Client: The target is a toxin from Actinomycetes: MRVYILPRVHKRHPELTDEDVLTAFHSVMVDARRNNETWVCIGLDSRGRNVEIVYKQIGEDVLIYHAMTPPTKKIKTELAKRRY

The starting binder is: RAALRRSASLRFADGEIITVTLTPRRSRRGDYFRARIRSASSSRLIRSPIPKDAEDRRRRFDRRFRGYLEFLLDQHARRNGSRAGRLVEIIEQ

Backbone model:
């Protein structure tokens, strides 16, 4: 499995490094499928921050096209219905 | 030095108790932090890799532990409502 992070993630959220995003993605606490291949999740980054991530599953690979901290109320509410 | 380990039990107004335990672990694929998040109805393990060249492992550990607590407090309140999901007590050990 390869994980790709779109450059716009860092452009829009310079407070997040690749390490931060990858750490959060690999330690997801809760996730949900939005549609087809799109997922939303919350993980903890390398600095212990809660990070929301939106990604697509492409075969065995993952494309992360959105990540930010702190998570938005919308995403936190969406995910609160899931078990952790 | 003493081994890192932290554990806390969060007791909520609805009677739910959630326990978080964080421990550094070693494996052939590398070191990681292992978090166990346990309640009456579930138990979950989350592994977070520790980079080989990671500096200040103690600070990373403490920040991660705090992050789990912050996540659980927020998510429990959102899931169960601010009254029933209100934190009543934290017992750390």
């Amino acid at each position: 499995m390869r994980v790709y992070i779109l450059p716009r993630v860092h452009k829009r959220h310079p407070e997040l490094t690749d390490e931060d995003v990858l750490t959060a993605f690999h330690s997801v606490m809760v996730d949900a499928r939005r549609n087809n291949e799109t997922w939303v999740c919350i993980g903890l980054d390398s600095r212990g921050r809660n990070v929301e991530i939106v990604y697509k599953q492409i075969g065995e690979d993952v494309l992360i096209y959105h990540a930010m901290t702190p998570p938005t109320k919308k995403i936190k509410t969406e995910l609160a219905k899931r078990r952790y | 030095r003493a081994a890192l380990r932290r554990s806390a039990s969060l007791r909520f107004a609805d009677g739910e108790i959630i326990t978080v335990t964080l421990t550094p672990r070693r494996s052939r694929r590398g070191d990681y932090f292992r978090a166990r998040i346990r309640s009456a109805s579930s138990s979950r393990l989350i592994r977070s890799p520790i980079p080989k060249d990671a500096e200040d492992r103690r600070r990373r550990f403490d920040r991660r532990f705090r992050g789990y607590l912050e996540f659980l407090l927020d998510q429990h309140a959102r899931r169960n409502g601010s009254r029933a999901g209100r934190l009543v007590e934290i017992i750390e050990q």

Consultant: All structures and binding effects here are computed, and would need confirming by experiment.

Client: The first mutant is Q75F, in the binder's helix. Q75 hydrogen-bonds to the backbone of target K76 and A80, and rests against A80 and Y84.

Consultant: Predicted binding is improved, and this becomes the template. F75 contacts target V30, I42, K76, L79, A80 and Y84. Covering this largely nonpolar patch probably outweighs the lost hydrogen bonds.

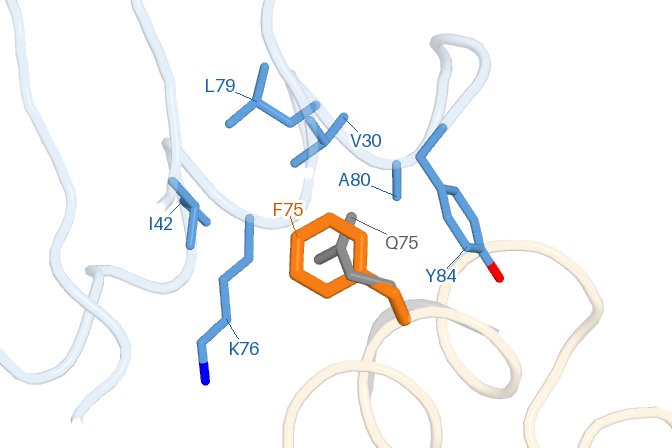
Q75F, old side chain gray and new orange, with target V30, I42, K76, L79, A80 and Y84 in blue. Each close-up shows one of several predicted models, with close polar atoms joined by dashes; the discussion ignores those that don't recur across predictions.

Client: What about R44L+S48W, in the binder's fourth strand? R44 hydrogen-bonds to the backbone of target V28 and M29, while S48 grazes target T23 and S27.

Consultant: The calculation strongly disfavors it, and no reliable complex emerges. Leucine's side chain cannot make those bonds, though tryptophan's bulk may also contribute.

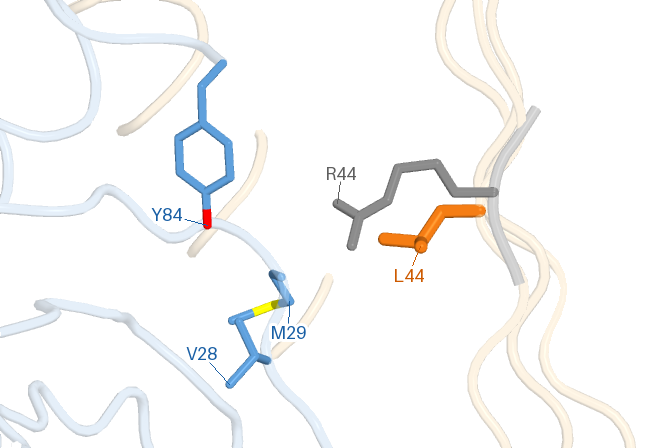
R44L with target V28, M29 and Y84.

Client: And G67D+L72R, in the helix? G67 lightly touches target L44, G48 and N50, and L72 brushes target Y84.

Consultant: It underperforms badly in silico, with no trustworthy placement. Aspartate may crowd a close approach, or either new charge may be poorly accommodated.

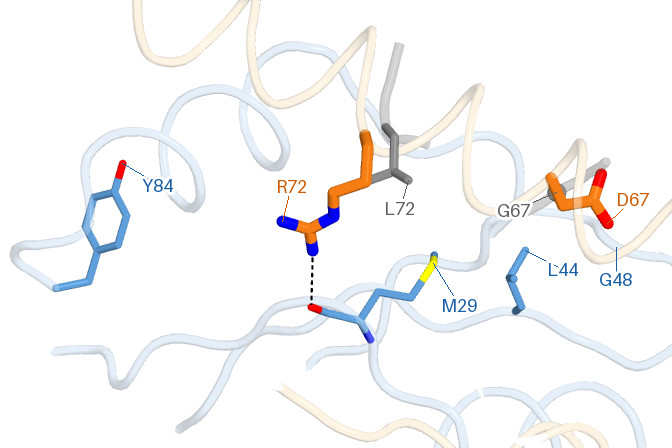
G67D+L72R with target M29, L44, G48 and Y84.

Client: Next is D74Q+H76R. Binder D74 forms a salt bridge with target K76, and binder H76 skims target Y84.

Consultant: Predicted binding is greatly reduced, and the arrangement is uncertain. Removing an acid and adding a base plausibly suits this lysine-bearing target helix poorly.

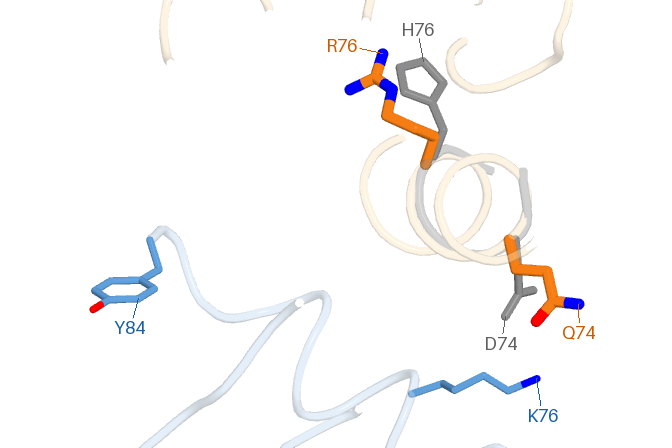
D74Q+H76R with target K76 and Y84.

Client: How does P49T+R64N fare? Strand residue P49 has no steady contact. Helix residue R64 hydrogen-bonds to the backbone of target L44 and D45, and lies against L44.

Consultant: The modelled interaction gets weaker. T49 grazes target T23 and S46. N64 still touches L44 but loses both bonds, and binder R60's salt bridge to target E19 disappears. Asparagine may be too short, although the edits are not separated.

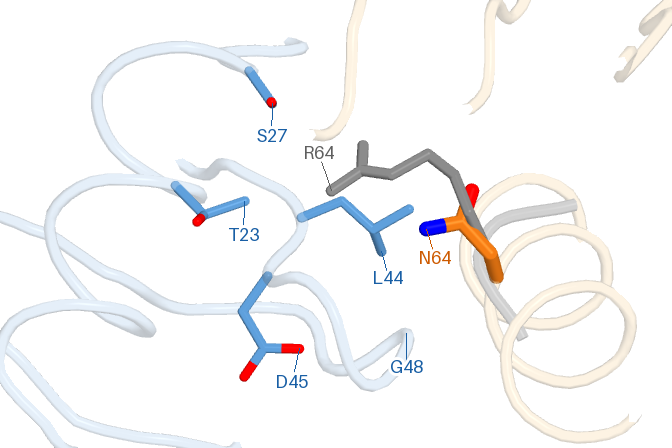
R64N with target L44, D45 and G48.

Client: What does F75E do, replacing the ring that covers target V30, L79, A80 and their neighbors?

Consultant: The modelled interface deteriorates sharply. E75 only brushes V30, probably because a carboxylate is costly to bury against nonpolar side chains.

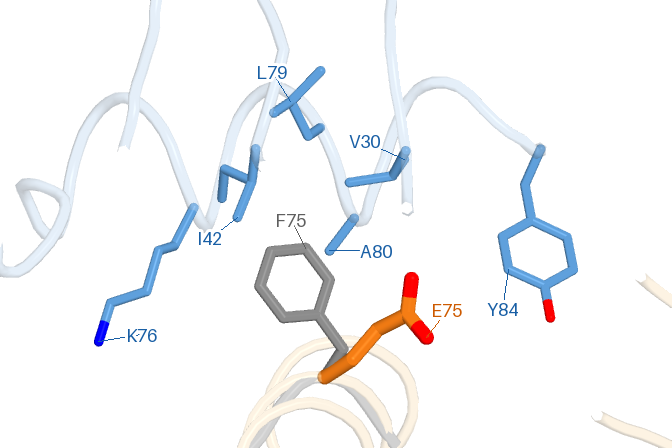
F75E with target V30, I42, L79 and A80.

Client: And R64N+H76I? R64 bonds to the backbone of target L44 and D45, while H76 just reaches target Y84.

Consultant: This mutant is heavily disfavored by the calculation. N64 keeps only its L44 packing, I76 has no steady partner, and the binder's strand loses contacts with target S27 and M29. It fares worse than P49T+R64N, suggesting that the accompanying edit matters too.

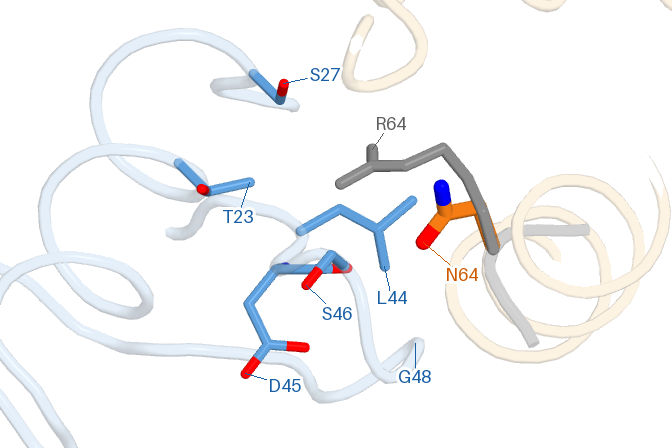
R64N with target L44, D45 and S46.

Client: Consider I46M+R60F. On the strand, I46 sits against target S27 and M29. On the helix, R60 pairs with target E19.

Consultant: Predicted binding is much reduced, with no dependable geometry. Losing the branched side chain's fit, the charge pair or both could be responsible.

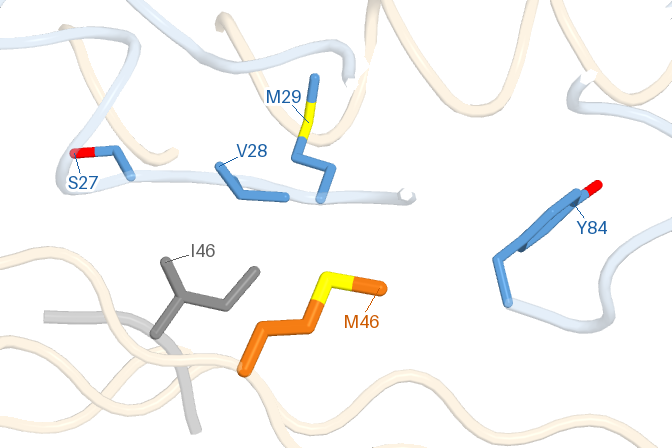
I46M with target S27, V28 and M29.

Client: What of F71V+R78K? F71 contacts target M29, V30, I42 and Y84. R78 lies against target K76 despite their like charges.

Consultant: It underperforms by a wide margin in silico, and the binder finds no convincing position. Valine probably underfills the ring's space, while lysine retains the repulsion. Neither effect is isolated.

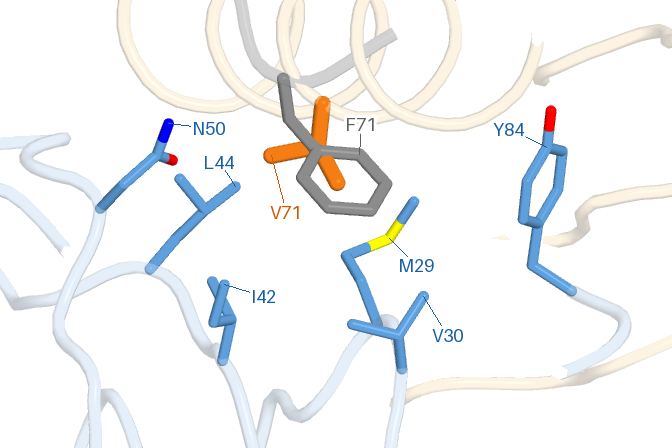
F71V with target M29, V30, I42 and Y84.

Client: And F75V alone, where the ring spans the target patch around V30, L79 and A80?

Consultant: The modelled interaction gets far weaker, leaving no credible complex. Alongside glutamine and glutamate, this suggests the position needs both size and nonpolar character.

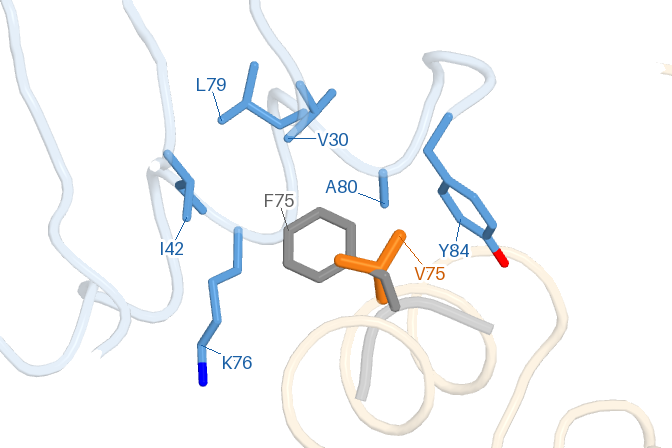
F75V with target V30, I42, L79 and A80.

Client: Next is R47F+Y68H. Binder R47, on the strand, grazes target H26 and S27. Y68, on the helix, rests on target M29 and L44.

Consultant: It outperforms the template in silico and takes its place. F47's backbone hydrogen-bonds to S27, and H68 keeps both of tyrosine's contacts. Binder R78 gains a bond to target T77, though F75 loses target I42 and K76. Phenylalanine may settle the strand, or the smaller histidine may fit better, so neither gets sole credit.

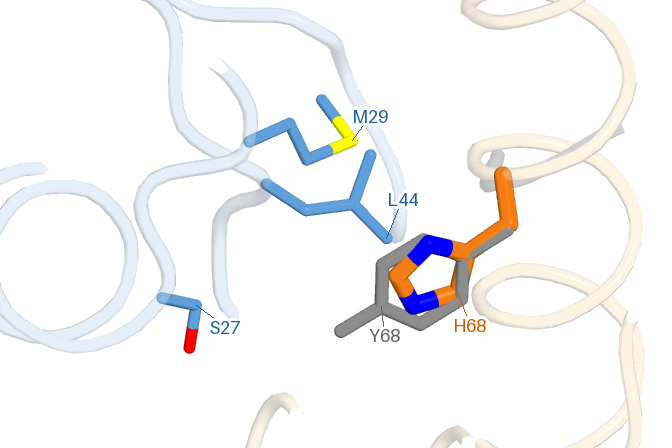
Y68H with target S27, M29 and L44.

Client: What about D62E? This helix residue has no steady contact with the target.

Consultant: The calculation disfavors it strongly. E62 has no steady contact either, and target S27 bonds to binder R64 instead of F47. The contacts do not explain so large an effect.

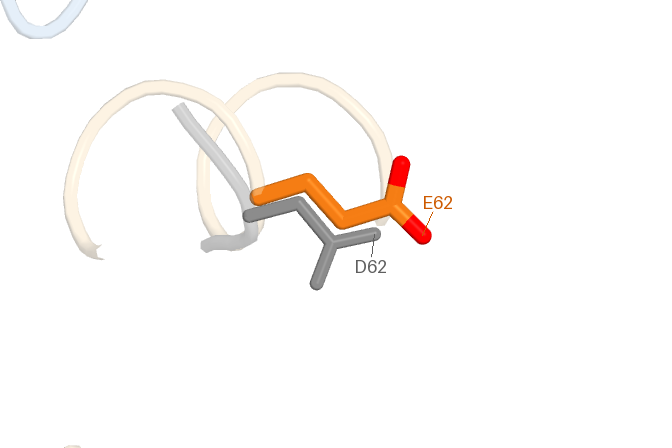
D62E, with no target residue close enough to draw.

Client: And S48W+R60M? S48 skims target T23 and S27, and R60 now only brushes target E19 and S46.

Consultant: Predicted binding is sharply reduced, and the binder cannot be placed reliably. With little direct contact to lose, crowding by tryptophan is plausible, though removing R60's charge may matter.

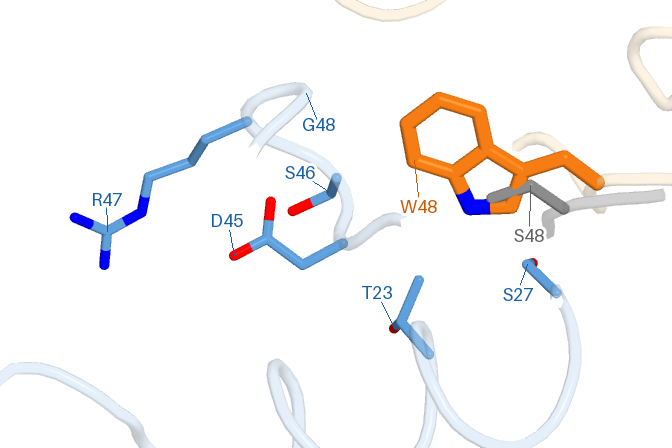
S48W with target T23, S27 and S46.

Client: How about R64K, at the arginine that bonds to the backbone of target L44 and D45?

Consultant: The modelled interface deteriorates markedly. Lysine keeps those bonds and the L44 packing, but backbone bonds from binder F47 to target S27 and binder G67 to target N50 vanish. Arginine's broad, flat tip may hold an alignment that lysine cannot.

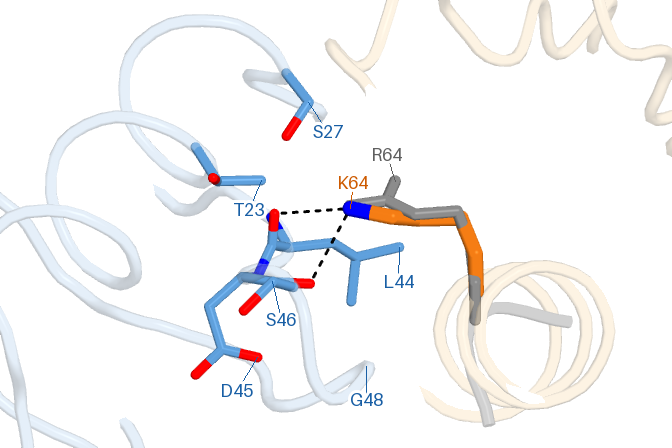
R64K with target S27, L44 and D45.

Client: Then F47R+R64L? F47's backbone bonds to target S27, and R64 engages target L44 and D45.

Consultant: In silico it greatly underperforms. The restored binder R47 merely grazes target H26 and S27, while L64 touches L44 without hydrogen bonds. That fits a need for arginine at 64, though the reversion may share the blame.

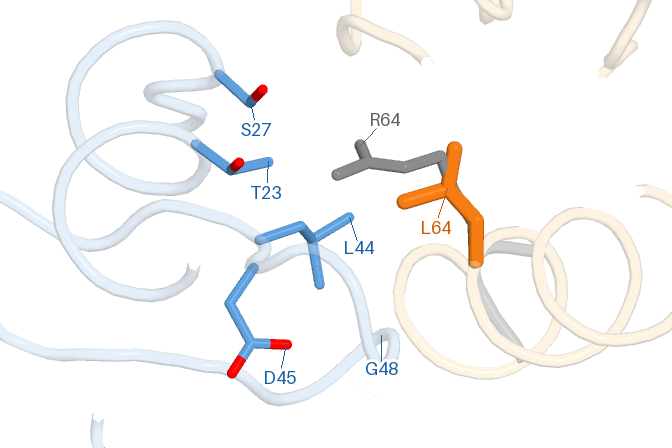
R64L with target S27, L44 and D45.

Client: And S48W+H68L? S48 lightly touches target T23 and S27, and H68 lies on target M29 and L44.

Consultant: The modelled interaction becomes much weaker. W48 bonds to S27 and contacts S27 and L44, but L68 loses M29. Binder R44 and R64 also lose their bonds to target V28 and L44, respectively. Tryptophan may gain its contacts by displacing more useful ones, though it never appears as a lone edit.

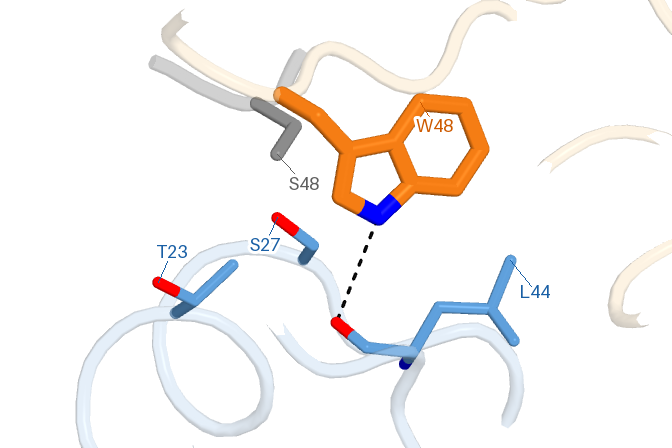
S48W with target T23, S27 and L44.

Client: Which design comes out best overall?

Consultant: Q75F+R47F+Y68H, which far outperforms the start in silico and has a confidently predicted interface: RAALRRSASLRFADGEIITVTLTPRRSRRGDYFRARIRSASSSRLIFSPIPKDAEDRRRRFDRRFRGHLEFLLDFHARRNGSRAGRLVEIIEQ

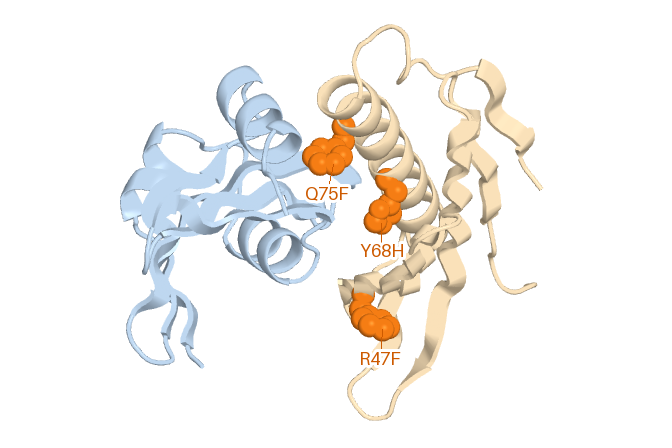
The final complex, target pale blue and binder pale orange, with side chains changed from the start as orange spheres.

Client: What does this target want from a binder?

Consultant: The predictions favor an aromatic core on the binder's helix: F75 over target V30, L79 and A80, F71 over target M29, V30 and I42, and H68 over target M29 and L44. On the strand, I46 adds packing against target S27 and M29. The evidence is clearest for F75, while H68 is favored only as a pair with F47.

Around that core, they favor arginines that reach the target's backbone, R44 to V28 and M29 and especially R64 to L44 and D45. The binder's own backbone bonds from F47 to target S27 and from G67 to target N50. An acid at binder 74 pairs with target K76, and R78 bonds to target T77.

They argue against a small or charged residue at binder 75, and against even the conservative R64K and D62E. Less certainly, since those edits come in pairs, they also disfavor bulk at 48, charge at 67 or 72, and a smaller side chain at 71.